The starting design was a 64-residue minibinder that laid two helices against a DUF433 domain-containing protein from Natrialbaceae.

Target sequence: MSTDTITLTRDADEWIAIDEATGVEARGETRTQALERLDDTVSRDDEARVVKTPETLGGKPRLEGTRIGVFTIGESIREGGQTVEEILNGYPDLSRRQVRVALEYYDDHPEAMDVIRMQRKATKYRLRSQSRAPSTEESETGA

Starting binder sequence: SEELRKLYRKLERIEASVSAQILEADDKIKQGNKKAMLRKYQLMLFLDNVHVAMKAVSEAIAAQ

Predicted structure:
Amino acid sequence: MSTDTITLTRDADEWIAIDEATGVEARGETRTQALERLDDTVSRDDEARVVKTPETLGGKPRLEGTRIGVFTIGESIREGGQTVEEILNGYPDLSRRQVRVALEYYDDHPEAMDVIRMQRKATKYRLRSQSRAPSTEESETGA
Amino acid sequence: SEELRKLYRKLERIEASVSAQILEADDKIKQGNKKAMLRKYQLMLFLDNVHVAMKAVSEAIAAQ
Repeated sequence: MSTDTITLTRDADEWIAIDEATGVEARGETRTQALERLDDTVSRDDEARVVKTPETLGGKPRLEGTRIGVFTIGESIREGGQTVEEILNGYPDLSRRQVRVALEYYDDHPEAMDVIRMQRKATKYRLRSQSRAPSTEESETGA
Repeated sequence: SEELRKLYRKLERIEASVSAQILEADDKIKQGNKKAMLRKYQLMLFLDNVHVAMKAVSEAIAAQ
């Protein structure tokens, strides 16, 4: 959008349309289909999108159009040692661009990722307290 | 537990930082910076997540 450059390339039996200003990609069986899909994406915003909506994942950051959280992708790769290729194999509907956008958000928002991690940790502690450790007064450290 | 109380204090620091950033965005909006409106919206969504996490930690402390 901010530059007028759109690149069309052929990859095997597909066309890839790329908005060079944003890095947003779309694929199609024809040049026209790839451009139409790119235009639909760009007309909503100039960038591949991380969104937060209260009704999905409790408002946590996710890839637009999916229920796939940024934290899931970022933690799997940065902390879990998975490769981008392994993520794409597990989520065949995701593009490489979507995974890259999720990683960028993950890396750019460490506090937001820490908040999610802390929430998950708190939930784990609460569940352990209710199911495995009926007495809380005997084993507190630093309390 | 001590671990949960450390998490809560960290969340309090994050809450304060985000709140300050929202006030800064408000000042920029008053100065006519249109991009600050989107930034404020994103910060407010994040602040909601911080409050949900703080509630989760509070509930875990109470269950101890």

On the binder's first helix, Leu4, Leu7, Leu11 and Ile14 lined a helical stretch of the target from Tyr125 back to Glu111. On its second helix, Phe46, Val50, Ala53, Val57 and Ala60 followed the same stretch, while Leu45 reached a target loop at Lys52. All structures here were computed rather than measured, so every effect on binding is a prediction. Each trial edited the best design so far, called the template, which was replaced only if the variant did better.

Relative to the template, Ala53→Tyr in the first trial greatly weakened the predicted association with the target. The alanine had rested against target Gln119, and with tyrosine no reliable bound arrangement emerged. A space suited to a methyl group may have been too tight for a ring.

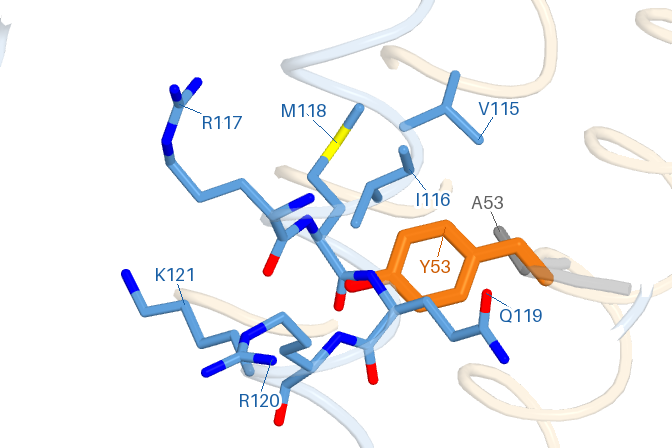
Ala53→Tyr laid onto the template's pose near target Gln119, with the old side chain gray, the new one orange and target residues blue. Throughout, dashed lines are the polar contacts of just the one model drawn; a bond that most other predictions lack is treated as absent in the text.

For the Glu3→Asp variant, predicted binding persisted essentially unchanged. Both acids hydrogen-bonded to target Tyr125, suggesting that a carboxylate could still reach it on a side chain one carbon shorter. The template kept Glu3.

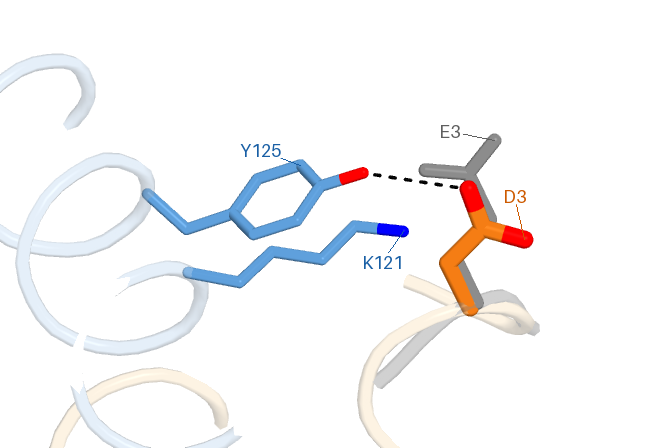
Glu3→Asp beside target Lys121 and Tyr125.

Modelling Leu4→Tyr gave severely impaired binding. Leucine had leaned on target Tyr125, and tyrosine touched Ala122 as well. Elsewhere, binder Asn49 gained hydrogen bonds to target Gly58 and Lys60. These contacts do not explain the loss, but they show that touching more of the target need not help.

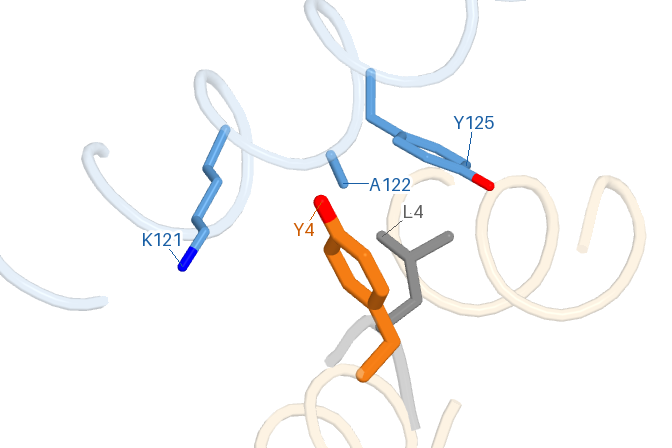
Leu4→Tyr with target Lys121, Ala122 and Tyr125.

Phe46→Leu amounted to a predicted setback. The ring had spanned target Glu111, Ala112 and Val115, whereas leucine reached only Ala112. Binder Ile14 also lost touch with Glu111, although binder Ser17 gained a hydrogen bond to it. Leucine kept the hydrophobic character but probably covered too little of this patch.

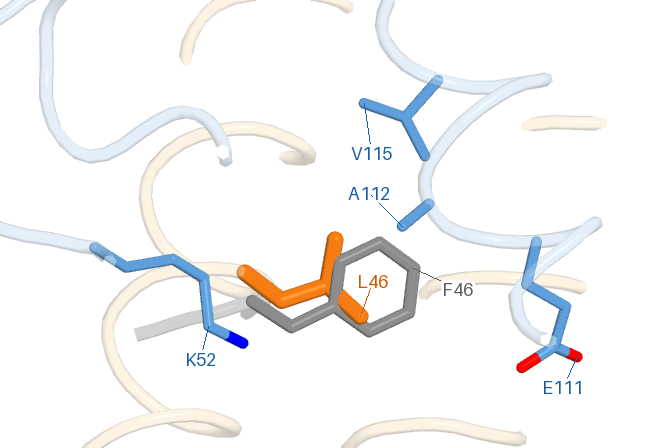
Phe46→Leu with target Glu111, Ala112 and Val115.

Compared with the template, Glu59→Tyr with Ala60→Ile sharply weakened the modelled association. Glu59 had only grazed target Arg126, and tyrosine found no lasting partner. Isoleucine added target Tyr125 and Arg126 to alanine's contact with Ala122, but binder Leu11, Ile14 and Val57 each lost a contact. Its bulk may have levered the helices away, though neither edit was tested alone.

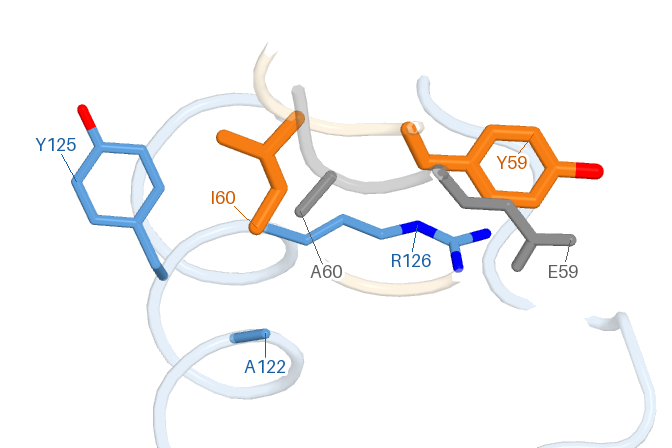
Glu59→Tyr and Ala60→Ile near target Ala122, Tyr125 and Arg126.

For the variant carrying Phe46→Pro and Asn49→Gln, predicted binding deteriorated badly. Phe46 had covered the patch around target Ala112, and Asn49 had brushed the target loop around Gly59, but the variant could not be placed with confidence. Proline removes the aromatic ring and disrupts helical hydrogen bonding, making it a plausible but unproven cause.

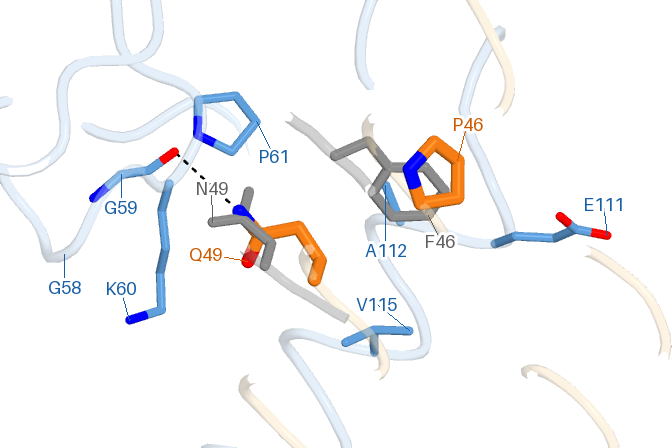
Phe46→Pro and Asn49→Gln near target Gly59, Ala112 and Val115.

The models for Ser1→Glu with Gln64→Glu indicated impaired binding. Binder position 1 had no stable contact before or after, while position 64 lost its hydrogen bond to target Ser129. An amide can donate a hydrogen bond and a carboxylate cannot, which may account for part of the decline.

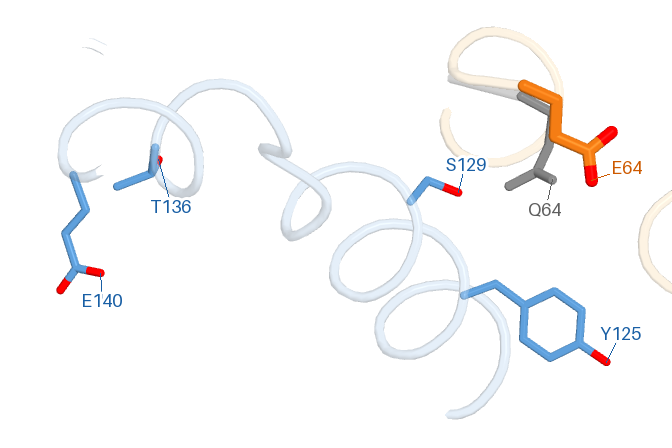
Gln64→Glu with target Tyr125 and Ser129.

The prediction for Arg5→Tyr was an improvement. Neither side chain held a steady contact with the target, so the contacts offer no explanation, although an effect on the binder's own helix is conceivable. Tyr5 was carried forward in the new template.

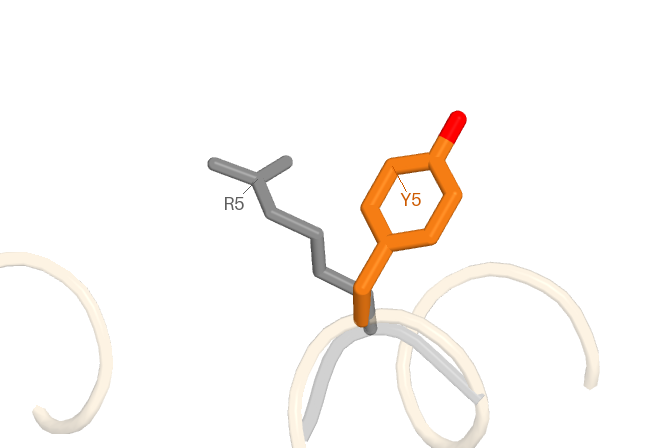
Arg5→Tyr, with no target residue close enough to be drawn.

Against this template, Asn49→Leu with Val50→Pro greatly weakened the computed association. Asn49 had skimmed the target loop from Gly58 to Lys60, and Val50 had sat against target Val115. The variant had no dependable docked position. Proline may have distorted the second helix, and leucine could offer the loop no side-chain hydrogen bond, but the two effects cannot be separated.

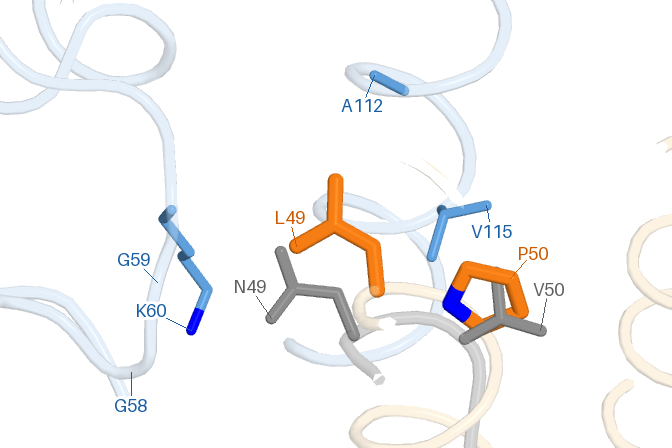
Asn49→Leu and Val50→Pro near target Gly58, Gly59, Lys60 and Val115.

For Leu45→Glu, expected binding deteriorated steeply. Leucine had nestled against target Lys52 and Pro54. Glutamate formed a salt bridge with Lys52 but left Pro54 for target Thr32, and binder Lys34 picked up target Asp4, Ile6 and Asp19. Such different partners suggest that the binder had shifted, and that new charge pairs were a poor trade for the original nonpolar fit.

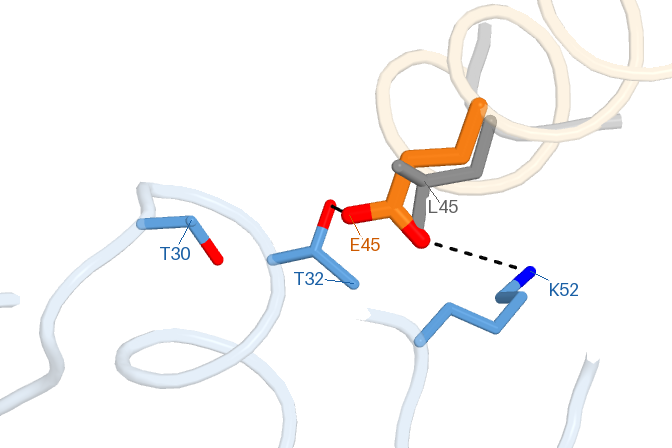
Leu45→Glu near target Thr32 and Lys52, with the old binder laid onto the new pose.

Modelling Phe46→Arg with Asn49→Asp gave heavily impaired binding. The template had set its ring on target Glu111, Ala112 and Val115 and its asparagine lightly against the nearby loop, whereas the variant yielded no convincing complex. Burying two charged groups, which must first shed their water, was perhaps too costly.

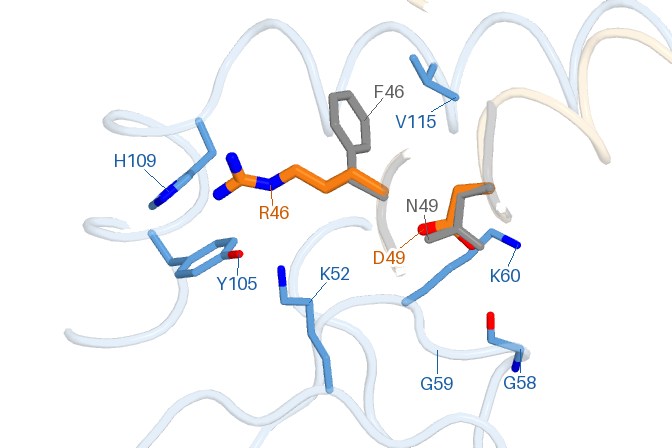
Phe46→Arg and Asn49→Asp laid onto the template's pose near target Lys52, Lys60 and Val115.

Leu11→Phe with Phe46→Met came out as a large predicted setback. Both original residues had touched target Val115, with Leu11 also meeting Met118, and after the edits the binder's placement was uncertain. Since both replacements were hydrophobic, shape probably mattered at one or both sites.

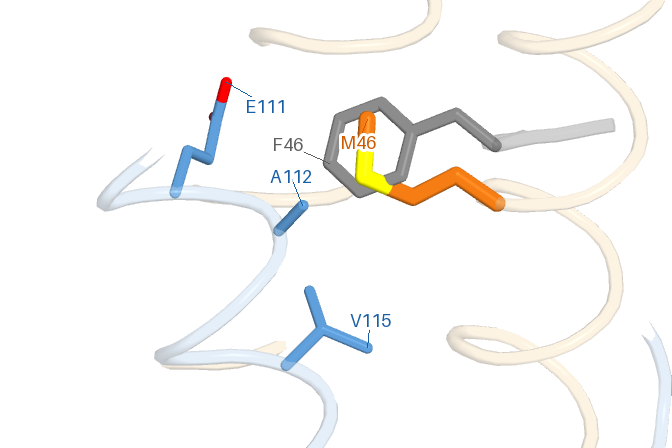
Phe46→Met with target Glu111, Ala112 and Val115.

Relative to the template, Phe46→Val weakened the predicted association by a wide margin. Where the ring had covered target Glu111, Ala112 and Val115, valine made only glancing contact with target Lys52 and Ala112. Like the earlier leucine, this single edit suggested that the patch needed a broad side chain.

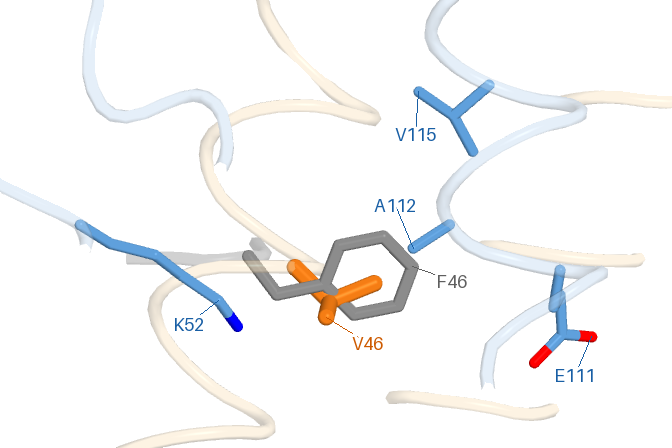
Phe46→Val with target Lys52, Glu111, Ala112 and Val115.

For the Gln64→Arg variant, computed binding deteriorated. Glutamine's hydrogen bond to target Ser129 gave way to faint contact with Ser129 and Tyr125. Arginine can donate hydrogen bonds, yet it lost this one as glutamate had, so the length and geometry of glutamine may have mattered too.

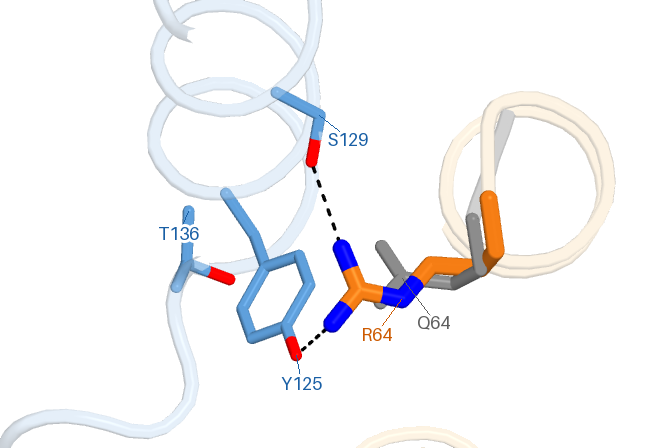
Gln64→Arg near target Tyr125 and Ser129, with the old binder laid onto the new pose.

The models for Leu45→Tyr showed strongly impaired binding. Leucine had fitted closely against target Lys52 and Pro54, while the larger tyrosine hardly engaged either. Taken with the glutamate result, this pointed to a site that preferred a compact aliphatic group.

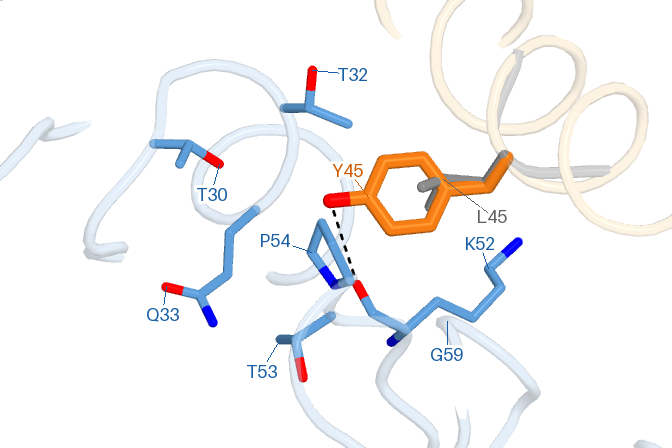
Leu45→Tyr near target Lys52, Pro54 and Gly59, with the old binder laid onto the new pose.

Ala60→Met was a major setback in the predictions. In this template alanine lay against target Ala122 and Arg126, and methionine met Tyr125 instead. Binder Val52 gained contact with target Gln119, but binder Glu3 lost its salt bridge to target Lys121 and its packing against Tyr125, and binder Leu7 parted from Lys121. As with isoleucine, extra bulk here seemed to disturb contacts well beyond the edit.

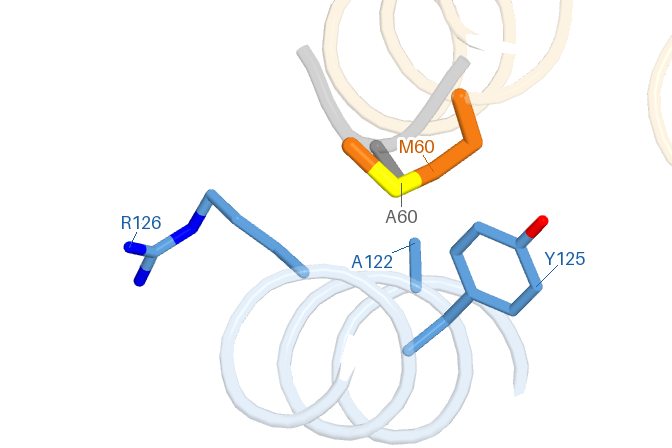
Ala60→Met with target Ala122, Tyr125 and Arg126.

Compared with the template, Leu7→Met with Leu45→Ile strengthened the predicted association. Methionine kept leucine's contacts with target Met118 and Lys121. Isoleucine retained target Lys52 and Pro54 and added Gly59, while binder Gln42 settled against Lys52. A closer fit to the loop is a reasonable inference, but neither edit can be credited alone. Both joined Tyr5 in the template.

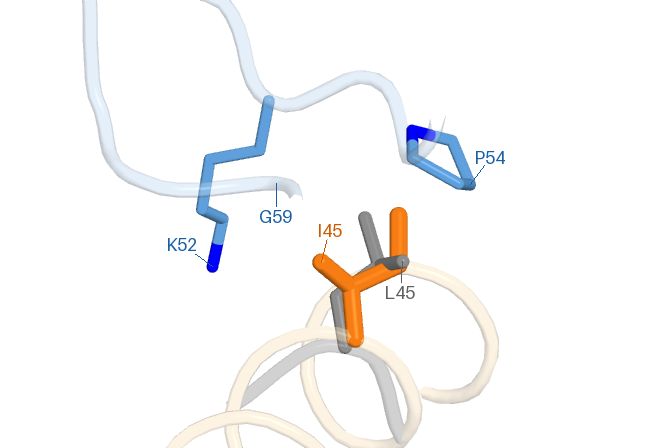
Leu45→Ile with target Lys52, Pro54 and Gly59.

For the variant with Ser1→Trp and Lys10→His, modelled binding deteriorated sharply. Serine had just reached target Tyr125, and tryptophan made no persistent contact. Histidine stayed against target Asp114 and Met118 but lacked lysine's salt bridge to Asp114. Being shorter and mostly uncharged at neutral pH, it may have caused the loss, though the tryptophan could have contributed.

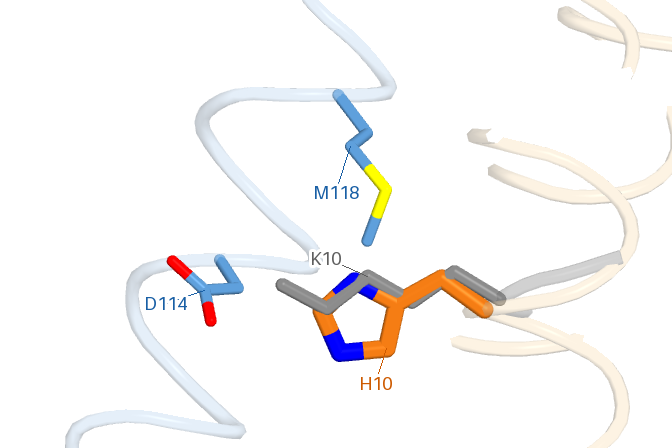
Lys10→His with target Asp114 and Met118.

Modelling Leu11→Gln gave greatly impaired binding. Glutamine touched target Val115 and Met118 just as leucine had, and binder Tyr41 and Asn49 even gained contacts with the target loop. The likely penalty was a polar amide lying against nonpolar side chains that could not replace its hydrogen bonds to water.

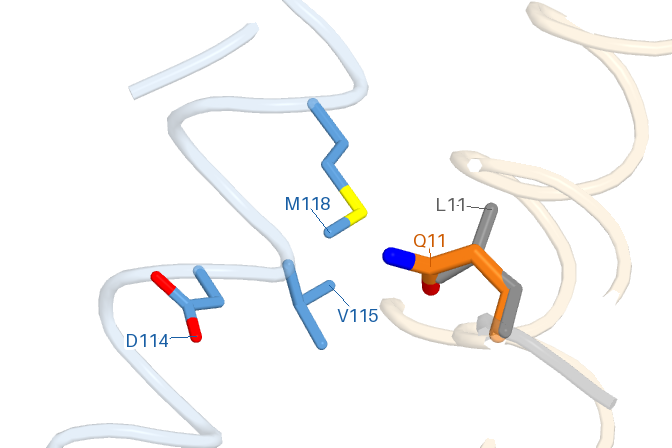
Leu11→Gln with target Asp114, Val115 and Met118.

The best design overall carried Arg5→Tyr, Leu7→Met and Leu45→Ile. It was predicted to bind far better than the starting design, and its interface was modelled with confidence.

Final binder sequence: SEELYKMYRKLERIEASVSAQILEADDKIKQGNKKAMLRKYQLMIFLDNVHVAMKAVSEAIAAQ

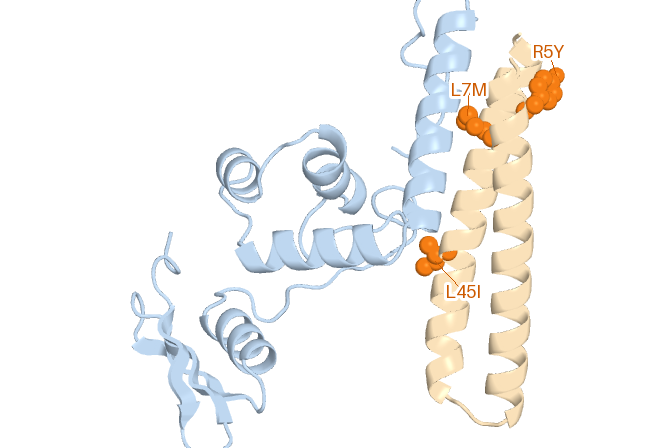
The final complex, with the target pale blue, the binder pale orange and the side chains that differ from the start as orange spheres.

For this target, the predictions favored a well-fitted hydrophobic face over Ala112, Val115 and Met118. The binder supplied it with a broad aromatic ring at position 46, leucine at 11, and nonpolar support from Met7, Ile14 and Val50. Against the target loop, they favored a branched aliphatic residue at binder position 45, with binder Gln42 and Asn49 hydrogen-bonding to target Lys52 and Gly59. Binder positions 53 and 60 did best as alanine, and position 4 as leucine.

Around this core, the favored design paired binder Lys10 with target Asp114, an acid at binder position 3 with target Lys121 and Tyr125, and binder Gln64 with target Ser129. Tyrosine at binder position 5 helped without a steady contact. The predictions argued against added bulk at binder positions 4, 53 and 60, a smaller side chain at 46, polar groups at 11 and 45 and, less certainly, proline within the second helix.